D-alanine--poly(phosphoribitol) ligase subunit 2, from a Clostridiaceae bacterium, posed a problem of mixed chemistry. Its surface placed carboxylates, which are costly to strip of water, beside aliphatic side chains that favor burial, and an antibody Fv had to accommodate both. All structures and binding outcomes described here were computed by a structure prediction model, and none was measured experimentally.

Target: MYQLSEEQKNTLDELILEICEEEEVINNPDLDWFELDYMDSLSFVELIVDLSDAFDIVITPTEFEREEVSTLRKVEAIVCEKLAEKA

Starting Fv: VH: QVQLVQSGAEVKKPGSSVKVSCKASGYDYTTLTIHWVRQAPGQGLEWIGWIHTGIAYEEYNEKFKGKATITADESTNTAYMELSSLRSEDTAVYYCARLFSRGTDDYWGQGTLVTVSS VL: DIQMTQSPSTLSASVGDRVTITCRSSQSFRKSNEKHKLEWYQQKPGKAPKLLIYKASKLESGVPARFSGSGSGTEFTLTISSLQPDDFATYYCFQASSDPFTFGQGTKVEVK

Folding the sequences together gives this model.
């Protein structure tokens, strides 16, 4: 199973932190950022564009239900899955 | 710098439709998120929705679903808003705007007056 | 929907006056970061709105220092420390914390 390198994890965390502007989303990987209004539809689209560019992967907004992308752990798993598909 | 140039004023009859264009020019064409805002005569501002022009993905204020259709053409870096089944209450100035841009200033188009009159 | 209510709706003032406009939200935003989703706009007749303040208190580039913003939770304030002739306009607060994004109804600042 693909695991992010330290550099890749730092990149993921920095992009999410830039959008949410709340360190608790990084420190609590299961924190639902939609319920807390740290993330909305607009900022999530910005995040997936940033992630797609940074990791050279493709994530589209219609690919996932909101619940599937509501936490750091879930998004990290998606990025790992996309990176494994490239390998 | 980023400029948003909108199509000209329109006079329409009730029941017809109108399509307003918003052409972006500037440095980062594929990363633009364009918002649409309206202002009825003598009234305040009202948010309609947005589109990310690079991936052509849009979201609406629920109030405007069925009234407004927002689209984009990445190749010309132009966003569009079509208003259907026009009524006199739809008379307003319609703005496109780049809002909430990280590291850049907000930019507004000049506005497009849509007048619905019998 | 979060309603943004401005007060006053109309304000008569003279050049040199200190002007304070209040914007109150119907709900508190996020617990730790709600003020960064609040903006203030200035609009003159026939013109598009112009951003003055973002993240509740941050001054936009090129905006005169006499403008300031403050507040948190449910109450936010735009202050003009010494009103100038160029400041007679309508002012709007705007929230983007919750869908749909909403403007306040506006405050018209007019000459006394």
């Amino acid at each position: 199973m693909y695991q992010l390198s330290e550099e890749q994890k730092n990149t993921l965390d920095e992009l999410i932190l830039e959008i949410c502007e709340e360190e608790e989303v990084i420190n609590n990987p299961d924190l639902d950022w939609f319920e807390l209004d740290y993330m909305d539809s607009l900022s999530f689209v910005e995040l997936i564009v940033d992630l797609s560019d940074a990791f050279d992967i493709v994530i589209t907004p219609t690919e996932f239900e909101r619940e599937e992308v509501s936490t750091l752990r879930k998004v990290e798993a998606i990025v790992c899955e996309k990176l494994a598909e490239k390998a | 710098q980023v400029q948003l140039v909108q199509s000209g004023a329109e006079v329409k009859k009730p029941g017809s439709s109108v399509k307003v264009s918003c052409k972006a020019s500037g440095y980062d064409y594929t990363t633009l998120t364009i918002h649409w805002v309206r202002q009825a005569p003598g009234q305040g501002l009202e948010w309609i929705g947005w589109i990310h022009t690079g991936i052509a993905y849009e979201e609406y204020n629920e109030k405007f679903k069925g009234k407004a259709t927002i689209t984009a053409d990445e190749s010309t870096n132009t966003a569009y808003m079509e208003l259907s089944s026009l009524r006199s209450e739809d008379t307003a100035v319609y703005y496109c705007a780049r809002l909430f841009s990280r590291g850049t200033d907000d930019y507004w188009g000049q506005g497009t007056l849509v007048t619905v009159s019998s | 929907d979060i309603q943004m209510t401005q007060s006053p709706s109309t304000l008569s003032a003279s050049v040199g006056d200190r002007v304070t406009i209040t914007c109150r939200s119907s709900q508190s935003f996020r617990k730790s970061n709600e003020k960064h989703k609040l903006e203030w706009y200035q609009q003159k007749p026939g013109k598009a709105p112009k951003l003055l303040i973002y993240k509740a208190s941050k001054l936009e580039s090129g905006v005169p220092a006499r403008f300031s913003g403050s507040g948190s939770g449910t109450e936010f304030t735009l202050t003009i420390s010494s009103l100038q002739p160029d400041d007679f306009a309508t002012y709007y607060c705007f929230q983007a914390s919750s869908d749909p994004f909403t403007f306040g109804q506006g405050t018209k600042v007019e000459v006394k």

Residues were numbered sequentially along each chain. The starting Fv, which could not be placed confidently on the target, was the first incumbent, the running best on which substitutions were made.

## Round 1

Heavy-chain W50->T and I55->Q were combined with light-chain S32->A and N33->D, at positions with no known contacts. The result was a predicted loss. The variant also lacked a reliable pose, leaving the cause unknown.

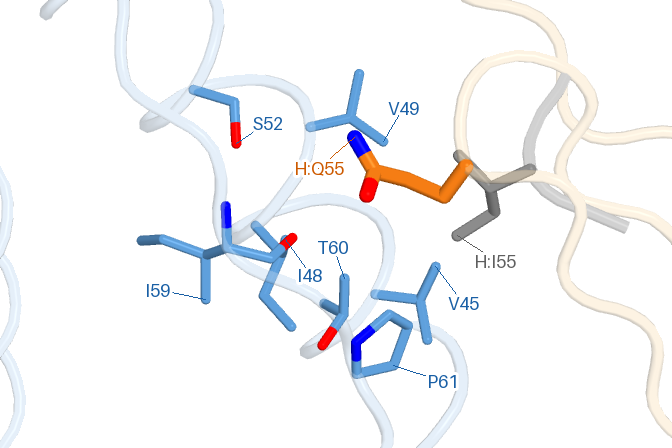
Heavy-chain I55->Q is shown with the old side chain gray, the new one orange and target residues, including V45, V49 and P61, blue. Dashes in these pictures mark polar contacts in a single prediction; the description keeps to bonds found in a majority of the models.

## Round 2

Heavy-chain H35->M accompanied light-chain D99->Y and F101->Y, again without established contacts. A predicted loss followed, and no dependable interface emerged to explain it.

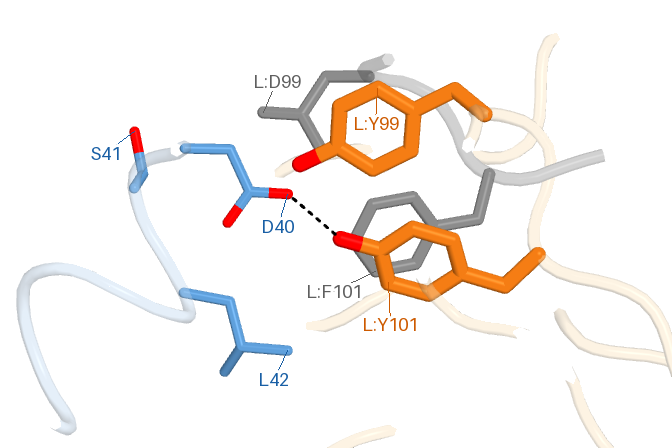
Light-chain F101->Y and D99->Y appear with target D40, S41 and L42.

## Round 3

Heavy-chain H52->V and F100->W and light-chain R30->L and D99->H replaced residues whose partners were undefined. Together they gave a predicted loss, with placement still uncertain.

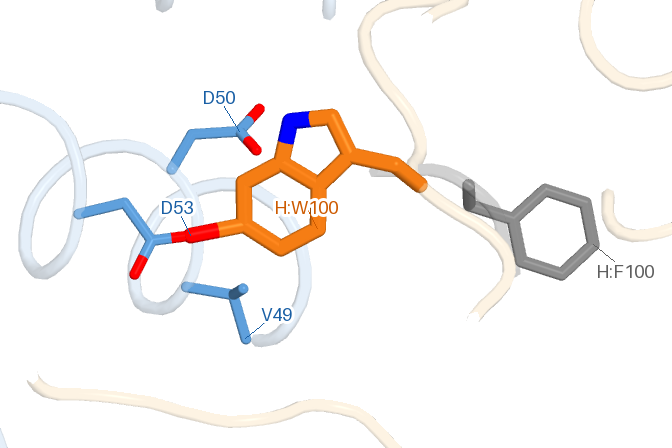
Heavy-chain F100->W appears with target V49, D50 and D53, the old binder laid onto the new pose.

## Round 4

Heavy-chain Y57->T joined light-chain R30->F and S97->K, none with assignable contacts. The outcome was a predicted loss, structurally unexplained, and the starting Fv remained the incumbent.

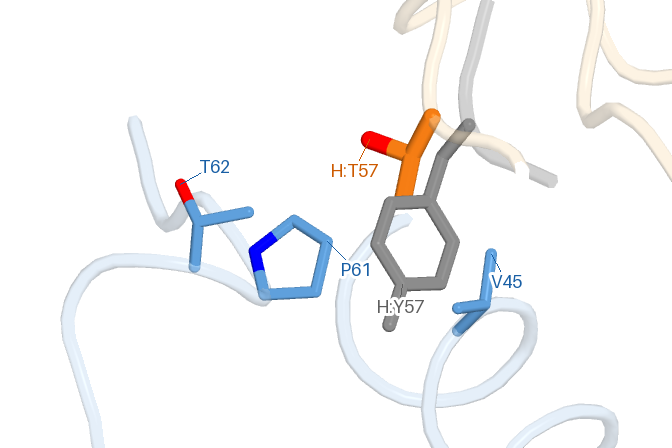
Heavy-chain Y57->T appears with target V45, P61 and T62.

## Round 5

Heavy-chain T33->I and light-chain S98->N and P100->S also altered residues with unknown partners. They produced a large predicted gain and were carried forward. In a now confident pose, heavy-chain I33 lay against target L42 and E46, light-chain N98 made a backbone hydrogen bond to target D37, and light-chain S100 had no lasting contact. Isoleucine plausibly suited the leucine better than polar threonine, and removing proline may have relaxed CDR-L3, but neither effect was isolated.

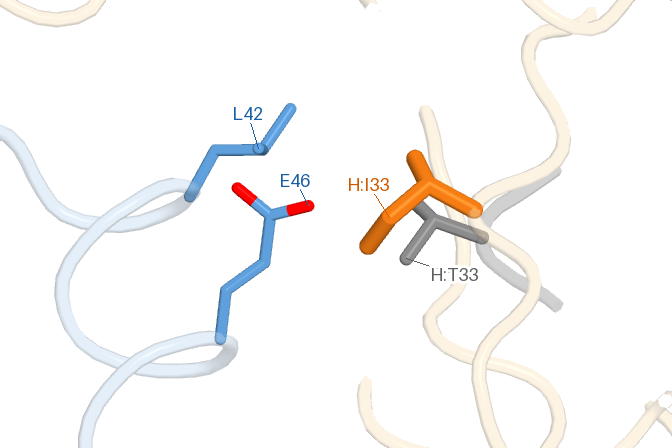
Heavy-chain T33->I appears with target L42 and E46.

## Round 6

Heavy-chain S101->F and D105->S, at noncontacting positions, accompanied light-chain R30->K and K35->A. Light-chain R30 had grazed target D37, and K35 had formed a salt bridge with target E22. The predicted loss was large, and the pose became uncertain. Removing that charge pair or reshaping CDR-H3 may have contributed.

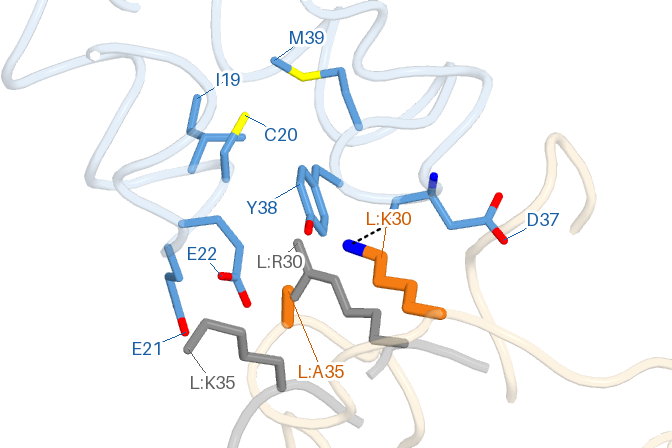
Light-chain R30->K and K35->A appear with target E22, D37 and Y38.

## Round 7

Heavy-chain Y57->F, against target V45 and P61, came with light-chain K31->R, S97->G and D99->N. In the light chain, K31 had brushed target Y38, S97 had hydrogen-bonded to target D37, and D99, lying against target D40, had hydrogen-bonded to target S41 and paired with target R66. A large predicted loss resulted. No reliable pose survived, perhaps partly because neutral asparagine could not sustain the salt bridge.

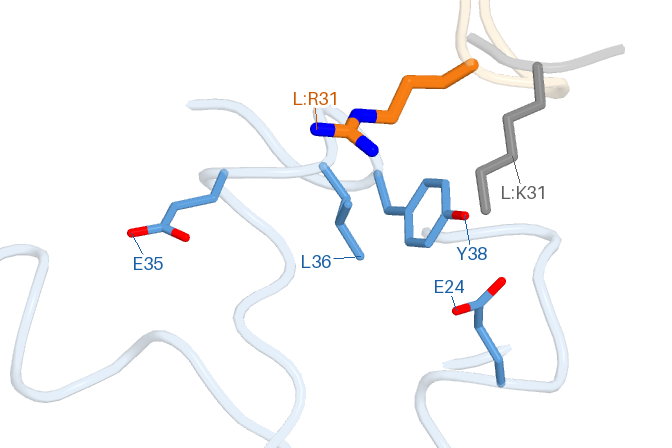
Light-chain K31->R, laid onto the earlier pose, appears with target E35, L36 and Y38.

## Round 8

Heavy-chain E59->P replaced a hydrogen-bond partner of target S41, while light-chain R30->E and D99->G altered residues beside target D37 and R66, respectively. The variant suffered a large predicted loss and could not be placed confidently. Possible causes included stripping both carboxylates from around target S41, backbone strain from proline, and repulsion from target D37.

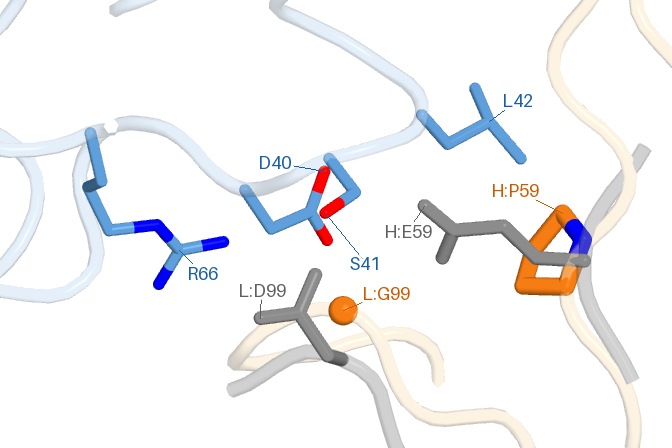
Light-chain D99->G and heavy-chain E59->P, laid onto the earlier pose, appear with target D40, S41 and R66.

## Round 9

Heavy-chain L32->R and G54->R were combined with light-chain E60->A and S97->G. Only the serine had held a steady contact, its hydrogen bond to target D37. A predicted gain made this variant the incumbent.

Heavy-chain R54 rested on target V49 and formed a salt bridge with target D53, while heavy-chain R32 and light-chain A60 remained unengaged. Light-chain G97 grazed target D40, which gained backbone hydrogen bonds from light-chain N98 and D99 but lost its salt bridge to light-chain K37. Light-chain N98 now packed against target D37 instead of hydrogen-bonding to it. The new arginine contacts, the CDR-L3 rearrangement and a more positive net charge could each have helped against this acidic target.

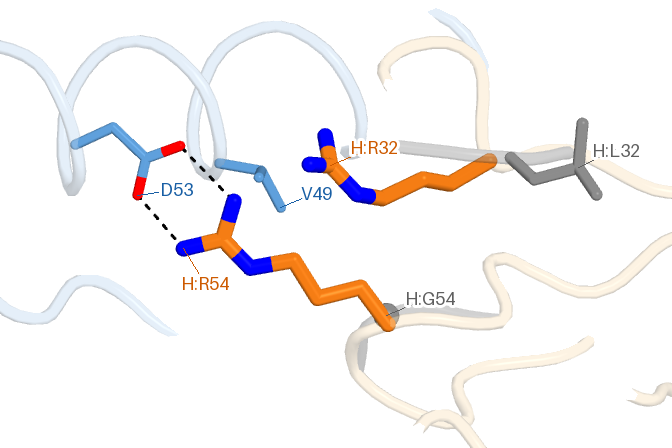
Heavy-chain G54->R and L32->R appear with target V49 and D53.

## Round 10

Heavy-chain S101->T, marginally touching target E46, joined light-chain R30->S, N33->I and N98->V. Light-chain R30 had paired with target D37, N33 had no steady partner, and N98 had engaged target D37 and D40. The predicted loss was large. Light-chain S30 only skimmed target D37, and although V98 still packed there, both CDR-L3 backbone bonds to target D40 disappeared. Weaker polar anchoring was the likely cost.

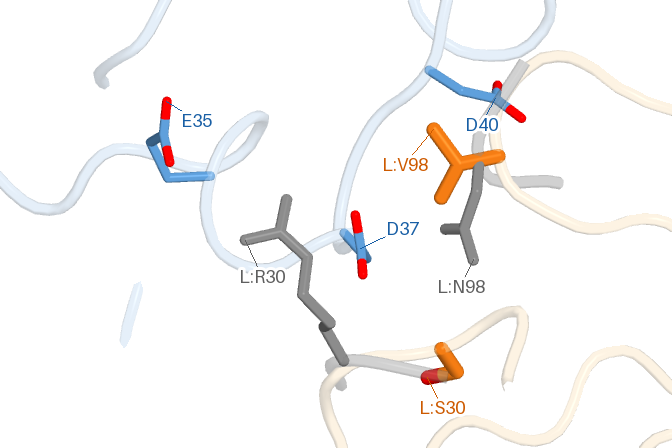
Light-chain N98->V and R30->S appear with target E35, D37 and D40.

## Round 11

Heavy-chain W50->K and R102->D accompanied light-chain K55->H. The tryptophan had covered target L42 and V45, the arginine had met target I19 and paired with D50, and the lysine had paired with target E21. There was a large predicted loss, with no dependable pose. Placing charge on a hydrophobic patch and an acid among acids were both plausible penalties.

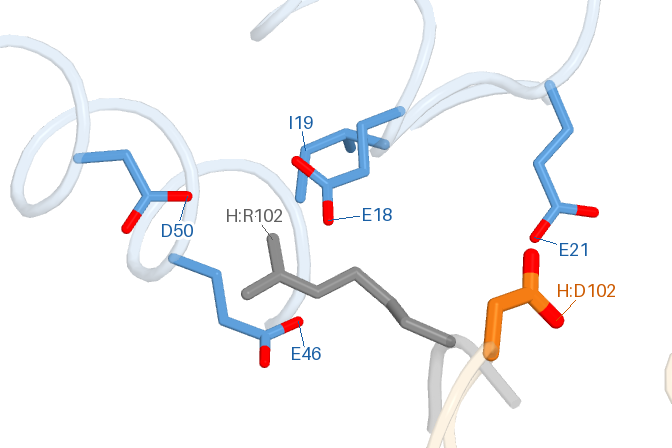
Heavy-chain R102->D, laid onto the earlier pose, appears with target I19, E21 and D50.

## Round 12

Heavy-chain W50->F, R54->T and Y57->M changed residues spanning target L42, V45, V49, D53 and P61, while light-chain R30->K changed a partner of target D37. This brought a large predicted loss and an uncertain placement. The smaller CDR-H2 side chains may have covered the patch poorly, and threonine offered target D53 no countercharge.

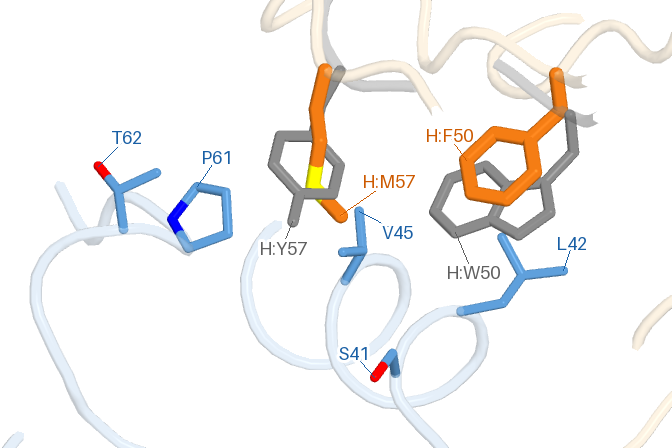
Heavy-chain Y57->M and W50->F appear with target L42, V45 and P61.

## Round 13

Heavy-chain W50->P and R54->S, over target L42, V45, V49 and D53, joined light-chain N98->D and D99->H, at target D37, D40, S41 and R66. A large predicted loss ensued. The pose shifted, and light-chain D98 took over the salt bridge to target R66, while H99 hydrogen-bonded to target S41. Heavy-chain P50 retained only target L42, S54 scarcely reached target V49, and E59 lost target S41. The relocated carboxylate apparently could not compensate.

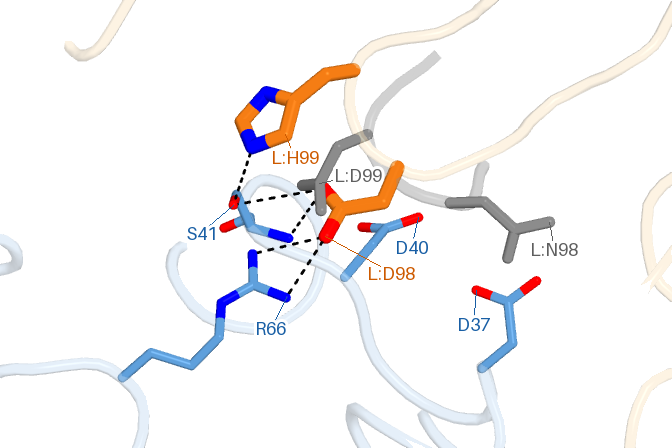
Light-chain D99->H and N98->D appear with target D37, D40, S41 and R66.

## Round 14

Heavy-chain S101->P and R102->K altered contacts with target E46, I19 and D50, and light-chain D99->E lengthened the partner of target R66. The result was a predicted loss. Heavy-chain P101 had no steady contact, K102 turned to target E18, and R32 picked up target D50. Light-chain E99 kept its salt bridge, but the backbone bonds to target D40 vanished. With charge conserved, geometry probably mattered.

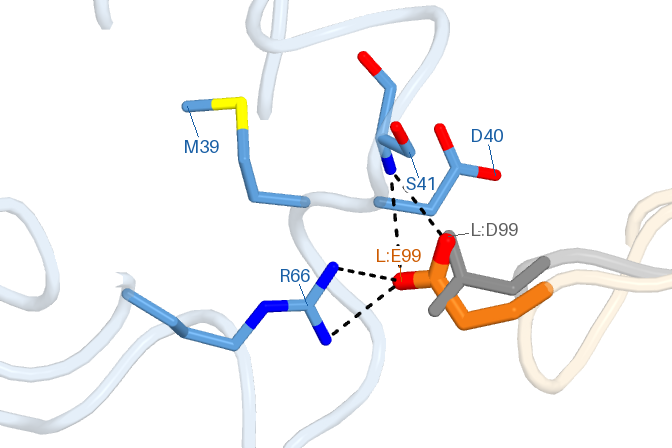
Light-chain D99->E appears with target D40, S41 and R66.

## Round 15

Heavy-chain R54->F, Y57->W and R102->Q replaced the partners of target D53 and D50 and the ring on target V45 and P61. The predicted loss was large. Heavy-chain W57 extended its packing to target T62, but F54 disengaged and Q102 merely brushed target E18 and E21. Losing both salt bridges likely outweighed the added packing.

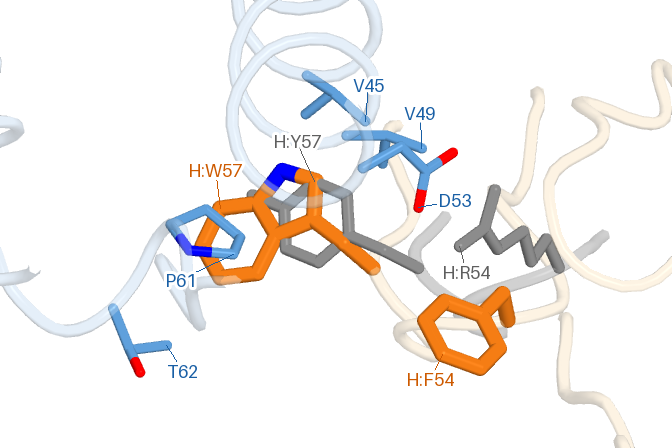
Heavy-chain Y57->W and R54->F appear with target V45, D53, P61 and T62.

## Round 16

Heavy-chain I55->V, on target V49 and P61, and S101->Y, near target E46, accompanied light-chain K55->I and D99->N, which replaced the partners of target E21 and R66. They gave a large predicted loss. Heavy-chain Y101 packed against target L42, S43 and E46, and new polar contacts formed elsewhere. However, heavy-chain V55 made only glancing contacts, light-chain I55 had none, and light-chain N99 kept only a hydrogen bond to target S41. Looser packing and the forfeited salt bridges probably dominated.

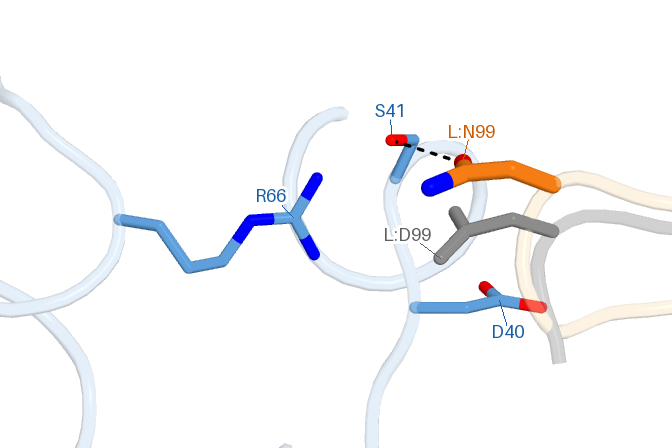
Light-chain D99->N appears with target D40, S41 and R66.

## What the predictions favored

The best design came from round 9, a large predicted gain over the start. It carried heavy-chain L32->R, T33->I and G54->R with light-chain E60->A, S97->G, S98->N and P100->S.

Final Fv: VH: QVQLVQSGAEVKKPGSSVKVSCKASGYDYTTRIIHWVRQAPGQGLEWIGWIHTRIAYEEYNEKFKGKATITADESTNTAYMELSSLRSEDTAVYYCARLFSRGTDDYWGQGTLVTVSS VL: DIQMTQSPSTLSASVGDRVTITCRSSQSFRKSNEKHKLEWYQQKPGKAPKLLIYKASKLASGVPARFSGSGSGTEFTLTISSLQPDDFATYYCFQAGNDSFTFGQGTKVEVK

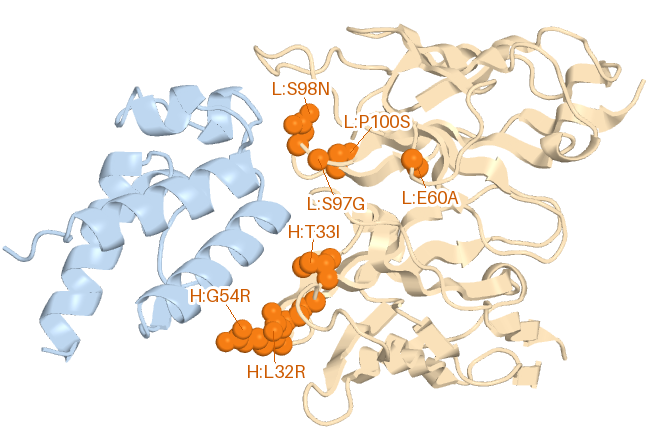
The final complex is shown with the target pale blue, the binder pale orange and side chains differing from the start as orange spheres.

Because substitutions always came in groups, preferences at single positions remained inferences. The predictions favored substantial aliphatic and aromatic side chains, heavy-chain I33, W50, H52, I55 and Y57 and light-chain F101, over target L42, V45, V49 and P61. Around that patch they favored long cations: heavy-chain R54 and R102 for target D53 and D50, and light-chain R30 and K55 for target D37 and E21.

The region around target S41 and R66 instead suited carboxylates, heavy-chain E59 and light-chain D99, despite nearby target D40. Polar light-chain K31, S32 and N98 added hydrogen bonds to target D37, Y38 and D40. The predictions disfavored combinations that shrank the hydrophobic cover, neutralized or reversed these charges, or disturbed the CDR-L3 backbone bonds, even when new contacts formed elsewhere.